The binder, a nanobody, covered a mostly helical surface on a protein-N(Pi)-phosphohistidine--sugar phosphotransferase from Lactobacillales, where a hydrophobic patch lay beside charged and polar side chains.

Target sequence, possibly a single domain: MPARILVACGNGIATSTVVASKIRSFMEDKGLPVDTTQTKLMEVPGKVEGFDLLVTTGEFDGKTHGVPYVKGMPILTGIGADNTFNEIYKIIKEKEG

Starting nanobody: EVQLVESGGGVVQPGGSLRLSCAASGFTVENAFLYWYRQAAGIERELIASIVFEDITAYVKSVKGRFTISRDNSENTMYLQMNSLRAEDTGLYYCAKLKSEDGFLNPRNHLDLLYWGQGTLVTVSS

All structures and outcomes here were predicted computationally, and none was tested by experiment.

At the start, the binder's CDR2 lay across target Ala14, Thr15, Val18, Leu76, Thr77 and Ile79, flanked by Phe33 of CDR1 and Leu47 of the framework. CDR3 reached target Lys22, Ser25, Phe26, Asp82 and Phe85. Each binder mutant was compared with the parent, meaning the best design up to that point. Numbering runs sequentially along each chain and follows no antibody scheme.

The first mutant changed alanine 58 to tyrosine, at a CDR2 position resting on target Thr77 and Ile79. Predicted affinity was far lower. No reliable binding arrangement emerged, perhaps because a site that fitted a methyl group had no room for a ring.

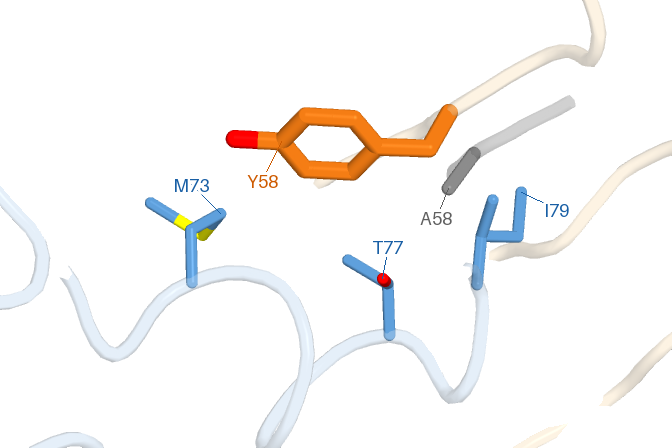
Alanine 58 to tyrosine beside target Met73, Thr77 and Ile79, with the old side chain gray, the new one orange and target residues blue. Throughout, dashed lines are the polar contacts of just the one model drawn; the discussion ignores those that don't recur across predictions.

Serine 50 to methionine was paired with leucine 98 to glutamine. Ser50 in CDR2 had hydrogen-bonded to the backbone of target Thr77, while Leu98 in CDR3 grazed target Lys22. Computed binding went down sharply, and the binder could not be placed with confidence. Methionine lacks serine's hydroxyl, a plausible cause, though neither substitution was tried alone.

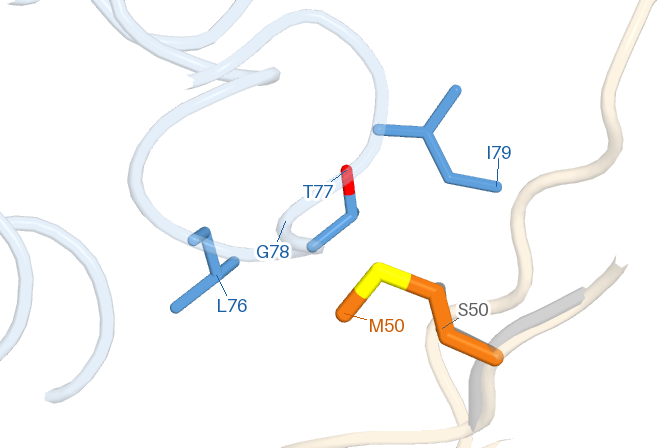
Serine 50 to methionine, overlaid on the parent's pose, near target Leu76, Thr77, Gly78 and Ile79.

The next mutant combined valine 52 to histidine, aspartate 102 to asparagine and phenylalanine 104 to isoleucine. Val52 in CDR2 had sat against target Leu76. In CDR3, Asp102 had brushed target Ser21 and Ser25, and Phe104 had covered Ser25, Phe26 and Phe85. The calculation strongly disfavored the combination. Its placement was uncertain, possibly because hydrophobic packing was disturbed in both loops.

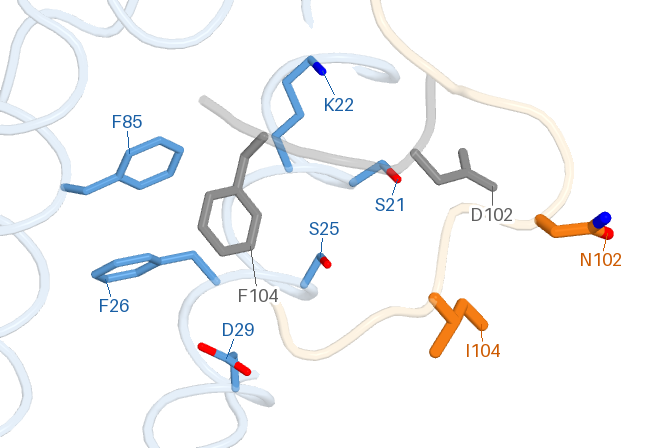
Phenylalanine 104 to isoleucine and aspartate 102 to asparagine, overlaid on the parent's pose, near target Ser21, Ser25, Phe26 and Phe85.

Phenylalanine 104 to isoleucine also appeared with phenylalanine 53 to valine and alanine 58 to methionine. Phe53 in CDR2 had contacted target Ala14, Thr15, Val18 and Leu76, with Ala58 on target Thr77 and Ile79 and Phe104 on the aromatic patch. This set was predicted to impair binding severely. Without a dependable pose, the loss could not be traced to any one substitution.

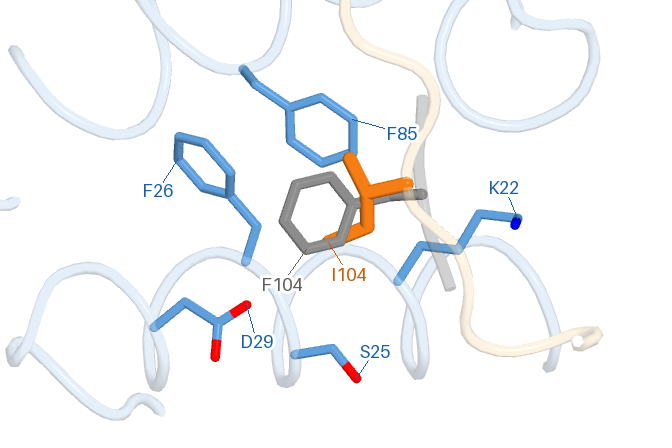
Phenylalanine 104 to isoleucine among target Lys22, Ser25, Phe26, Asp29 and Phe85.

Phenylalanine 104 to tyrosine added a hydroxyl to the ring lying on target Ser25, Phe26 and Phe85. Predicted affinity was higher, and this mutant became the parent. Tyr104 kept those contacts, added packing against target Lys22 and Asp29, and hydrogen-bonded to Asp29. The backbone of binder Asp102 also gained a bond to target Ser25. Tyrosine probably suited the site by preserving aromatic packing while offering a donor to the neighboring carboxylate.

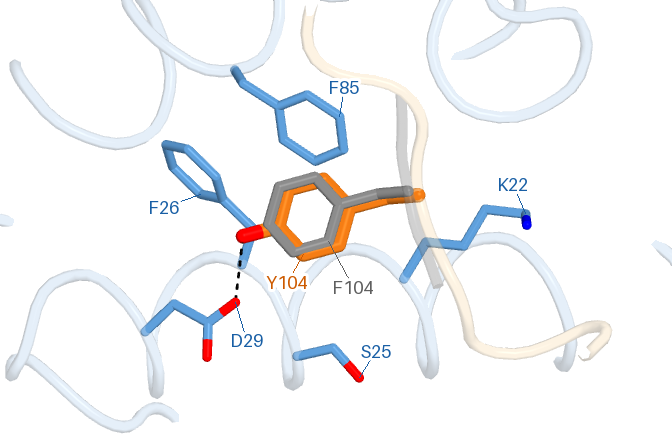
Phenylalanine 104 to tyrosine among target Lys22, Ser25, Phe26, Asp29 and Phe85.

Phenylalanine 33 to tyrosine, tyrosine 59 to phenylalanine and tyrosine 104 to histidine came together. Phe33 had leaned on target Val18, Lys22 and Leu76, Tyr59 had grazed Ile79, and Tyr104 had bridged the aromatic patch and Asp29. Computed binding went down steeply. The binder shifted, His104 found no lasting contact, Tyr33 left target Lys22, and backbone bonds to Lys22 and Ser25 disappeared. Histidine's smaller, more polar ring may have anchored CDR3 poorly.

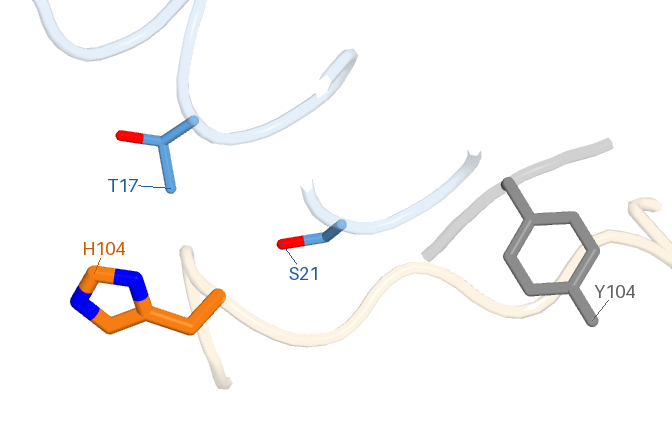
Tyrosine 104 to histidine near target Thr17 and Ser21, with the parent overlaid on the new pose.

Another mutant carried aspartate 102 to serine, tyrosine 104 to methionine and histidine 110 to lysine, all in CDR3. Asp102 had bonded through its backbone to target Ser25, Tyr104 had occupied the aromatic patch, and His110 had no stable partner. Predicted affinity was much lower. In a shifted pose, Ser102 was disengaged and Met104 only skimmed target Ser21. Losing the ring and its hydroxyl was a likely contributor.

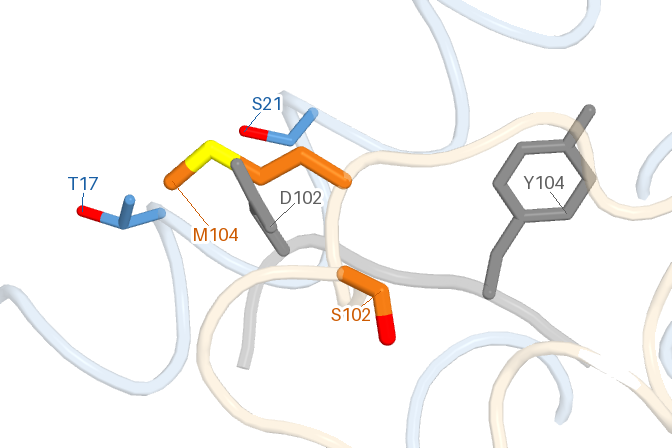
Tyrosine 104 to methionine and aspartate 102 to serine near target Thr17 and Ser21, with the parent overlaid on the new pose.

Isoleucine 56 to alanine shortened a CDR2 side chain in light contact with target Met73, Leu76 and Thr77. It was strongly disfavored by the calculation. Ala56 brushed only Met73, and binder Asp102 lost its bond to target Ser25, although other CDR2 residues gained packing on target Thr77 and Asn11. These contacts did not explain so large a loss.

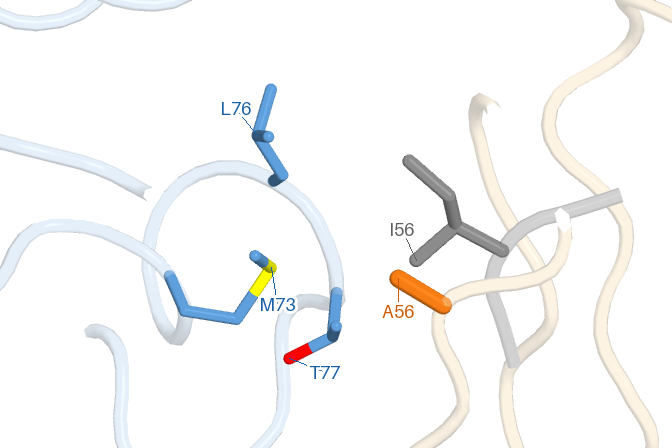
Isoleucine 56 to alanine beside target Met73, Leu76 and Thr77.

Phenylalanine 53 to isoleucine was paired with proline 107 to serine. Phe53 had lain on target Ala14, Thr15, Val18 and Leu76, and Pro107 of CDR3 on target Asp82. Computed binding went up, and both substitutions were carried forward. Ile53 kept the same partners, while Ser107 hydrogen-bonded to Asp82 through both backbone and side chain. Unlike proline, serine offers a carboxylate an amide hydrogen and a hydroxyl, which may explain the gain, though its share was not isolated.

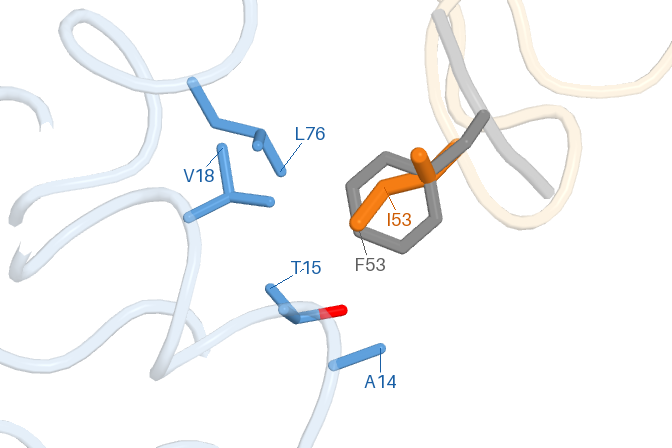
Phenylalanine 53 to isoleucine against target Ala14, Thr15, Val18 and Leu76.

Glutamate 101 to lysine reversed the charge of a CDR3 residue that touched target Val18 and bonded through its backbone to Lys22. Predicted affinity was about the same, so the parent stayed. Lys101 lost the Val18 contact but kept the bond, suggesting that the backbone mattered more here than the charge.

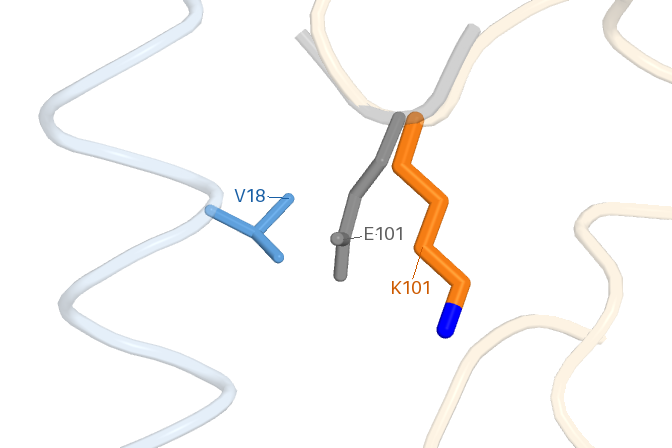
Glutamate 101 to lysine beside target Val18.

Glutamate 101 to lysine then returned with glycine 103 to leucine and asparagine 106 to threonine. The backbones of Glu101 and Gly103 had held target Lys22, and Asn106 had grazed target Asp82. The trio was predicted to improve binding and became the parent. Both backbone bonds survived, and Thr106 settled against target Phe85, plausibly through its methyl group. Since Lys101 alone had been neutral, the gain probably involved one or both of its companions.

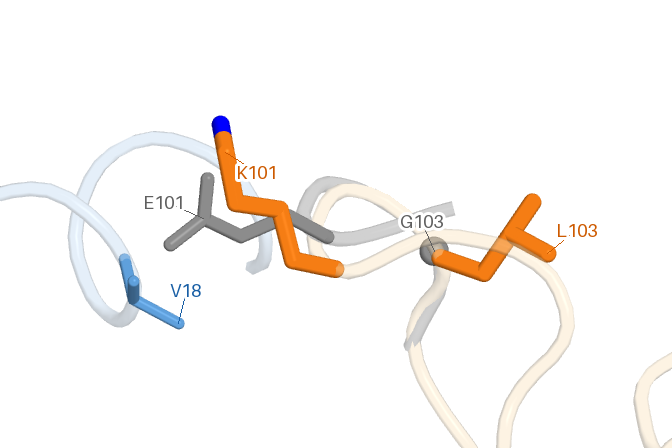
Glutamate 101 to lysine and glycine 103 to leucine near target Val18.

Valine 52 to glutamine, isoleucine 53 to tyrosine and leucine 103 to aspartate followed. Val52 and Ile53 had covered the patch around target Leu76, and the Leu103 backbone had bonded to target Lys22. The calculation heavily disfavored this mutant and gave no trustworthy pose. Larger, more polar side chains may have fitted the hydrophobic patch badly, but the aspartate could also have contributed.

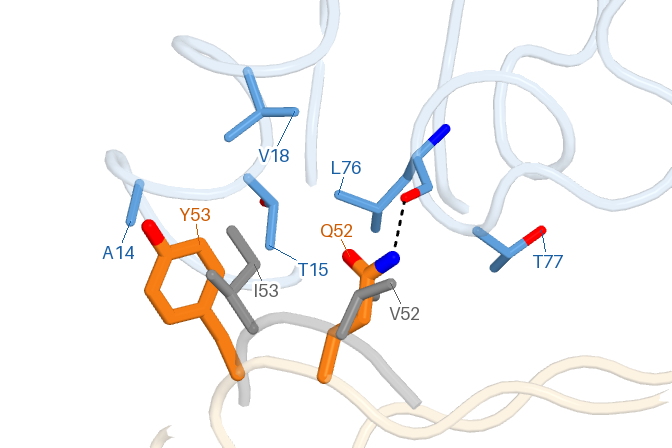
Isoleucine 53 to tyrosine and valine 52 to glutamine near target Ala14, Thr15, Val18 and Leu76.

Aspartate 102 to leucine replaced a residue that by now only skimmed target Ser21, Lys22 and Ser25. Computed binding was essentially unchanged, and the parent was retained. Leu102 reached target Val18, but binder Ile53 lost Ala14 and Val18, and binder Phe33 lost Lys22. The new packing may simply have offset those losses.

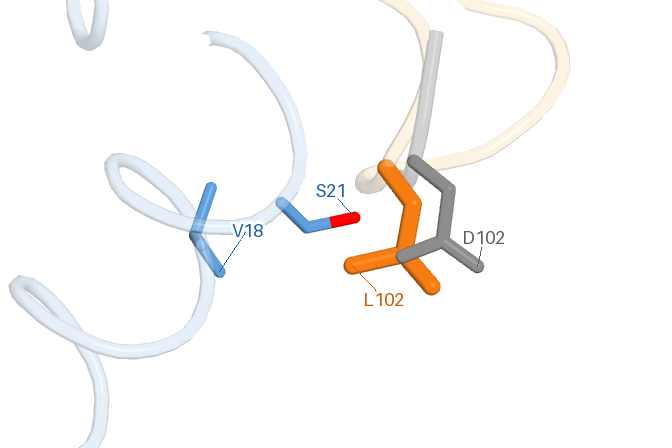
Aspartate 102 to leucine beside target Val18 and Ser21.

Tyrosine 35 to tryptophan was combined with serine 50 to arginine and leucine 105 to asparagine. Tyr35 of CDR1 had brushed target Thr77, whose backbone Ser50 bonded, and Leu105 had lightly touched target Ala81 and Phe85. Predicted affinity was far lower. No convincing complex formed, possibly because the bulkier residues crowded Thr77.

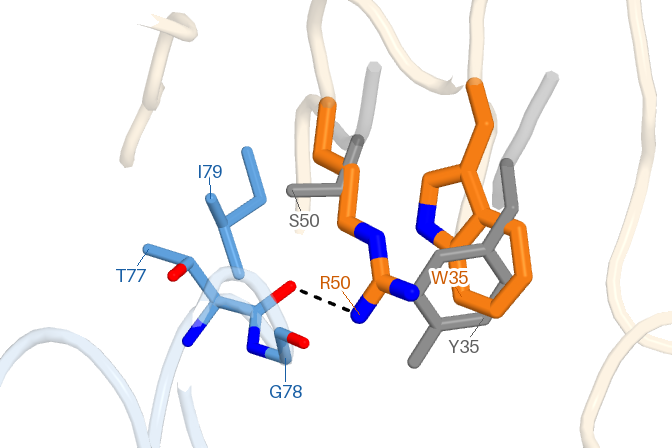
Serine 50 to arginine and tyrosine 35 to tryptophan near target Thr77, Gly78 and Ile79.

Leucine 103 to glutamine altered a residue whose backbone bonded to target Lys22. The substitution was predicted to impair binding greatly. Gln103 lost that bond, and packing was lost elsewhere, including that of binder Tyr104 on target Ser25. Glycine and leucine had both supported the bond, so the polar side chain may have encouraged a different loop shape.

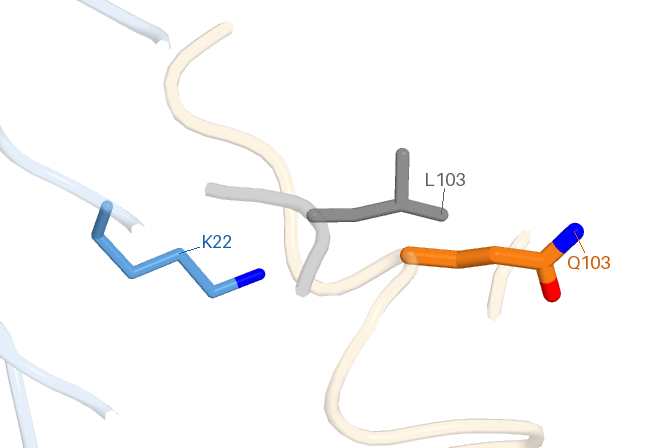
Leucine 103 to glutamine beside target Lys22.

Tyrosine 35 to tryptophan was next paired with aspartate 102 to glutamate. Both old residues had made only glancing contacts, Tyr35 with target Thr77 and Asp102 with target Ser21, Lys22 and Ser25. Computed binding went down markedly. Trp35 hydrogen-bonded to the Thr77 backbone, but the binder moved, Glu102 had no steady partner, and binder Phe33 and Ile53 came off target Val18. The new bond apparently could not compensate for the altered fit.

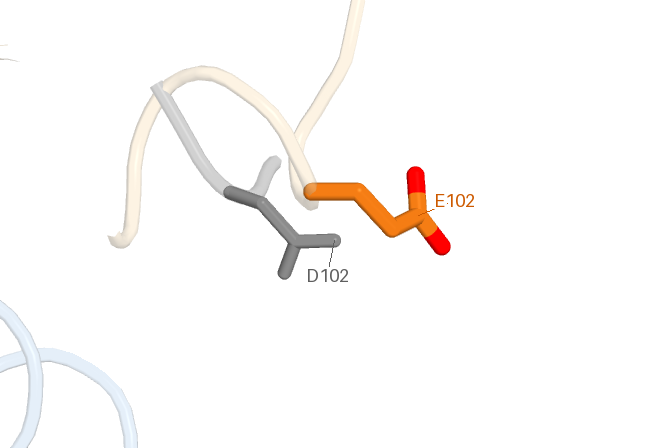
Aspartate 102 to glutamate, with the parent overlaid on the new pose and no target residue close enough to draw.

Serine 50 to threonine came with leucine 98 to valine. Ser50 had bonded to the backbone of target Thr77, and Leu98 had grazed target Lys22. Predicted affinity was lower. Thr50 kept the bond and added packing on target Thr77 and Ile79, while Val98 lost touch with the target. Binder Phe33 and Ile53 lost some packing, but they had also done so in the neutral Leu102 mutant, leaving the cause unclear.

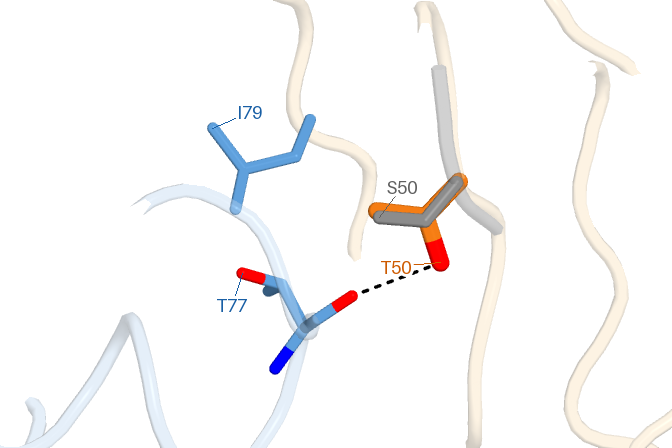
Serine 50 to threonine beside target Thr77 and Ile79.

Serine 50 to tyrosine, tyrosine 59 to phenylalanine and serine 107 to glycine were made together. Ser50 and Ser107 had hydrogen-bonded to target Thr77 and Asp82 respectively, and Tyr59 had brushed Ile79. This mutant was strongly disfavored by the calculation. Its position on the target was unresolved, perhaps reflecting added bulk at binder position 50 and the missing hydroxyl at 107.

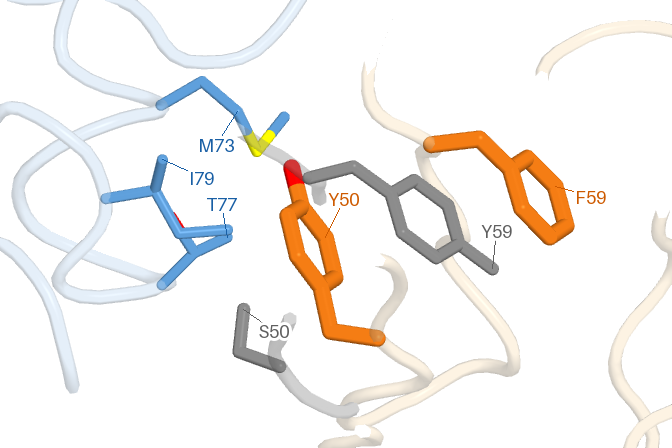
Serine 50 to tyrosine and tyrosine 59 to phenylalanine near target Met73, Thr77 and Ile79.

Lysine 101 to tyrosine was paired with tyrosine 104 to tryptophan. The Lys101 backbone had held target Lys22, while Tyr104 had lain on the aromatic patch and bonded to target Asp29. The pair was predicted to impair binding severely. Tyr101 traded its bond for contact with target Val18, and Trp104 moved to Val18 and Lys22, leaving Phe26, Asp29 and Phe85. CDR3 had rearranged, possibly because the larger indole could not reproduce tyrosine's fit.

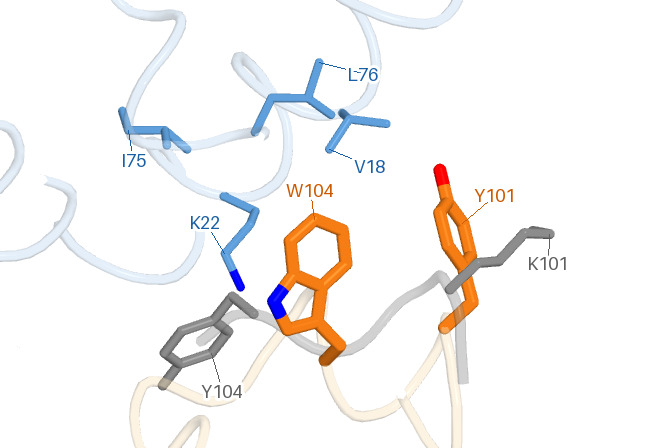
Tyrosine 104 to tryptophan and lysine 101 to tyrosine near target Val18, Lys22, Ile75 and Leu76, with the parent overlaid on the new pose.

The best design overall carried phenylalanine 53 to isoleucine, glutamate 101 to lysine, glycine 103 to leucine, phenylalanine 104 to tyrosine, asparagine 106 to threonine and proline 107 to serine. Its predicted affinity was far higher than the starting nanobody's, and its interface was modelled with confidence.

Final sequence: EVQLVESGGGVVQPGGSLRLSCAASGFTVENAFLYWYRQAAGIERELIASIVIEDITAYVKSVKGRFTISRDNSENTMYLQMNSLRAEDTGLYYCAKLKSKDLYLTSRNHLDLLYWGQGTLVTVSS

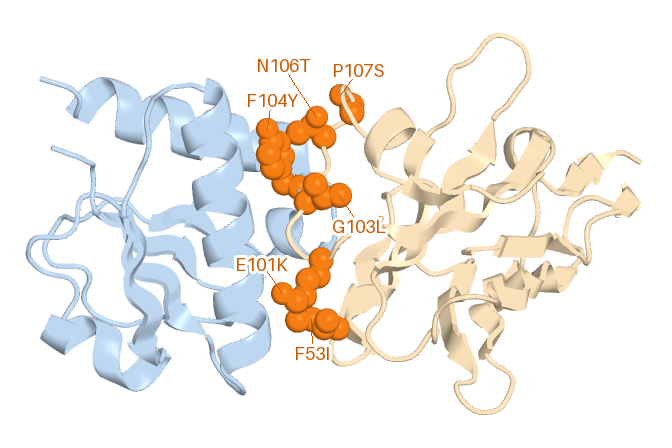
The whole final complex, with the target pale blue, the binder pale orange and side chains that differ from the start as orange spheres.

Against this target, the predictions favored a CDR3 anchored by Tyr104, with its ring on target Phe26 and Phe85 and its hydroxyl at Asp29. They also favored backbone hydrogen bonds from binder positions 101 and 103 to target Lys22. A small donor at 107 facing target Asp82 and threonine at 106 against Phe85 belonged to favored combinations, though neither was tested alone. On the target's hydrophobic surface of Val18, Leu76 and Ile79, the preferred designs kept nonpolar side chains at binder positions 33, 47, 52 and 53, along with isoleucine at 56, alanine at 58 and a serine at 50 bonded to the target's Thr77 backbone.

The predictions argued against bulk at binder positions 50 and 58, trimming Ile56, polar side chains at 52 or 103, and replacing Tyr104, although much of that evidence came from combined substitutions. Added contacts did not raise computed binding when the nanobody shifted or CDR3 left its site.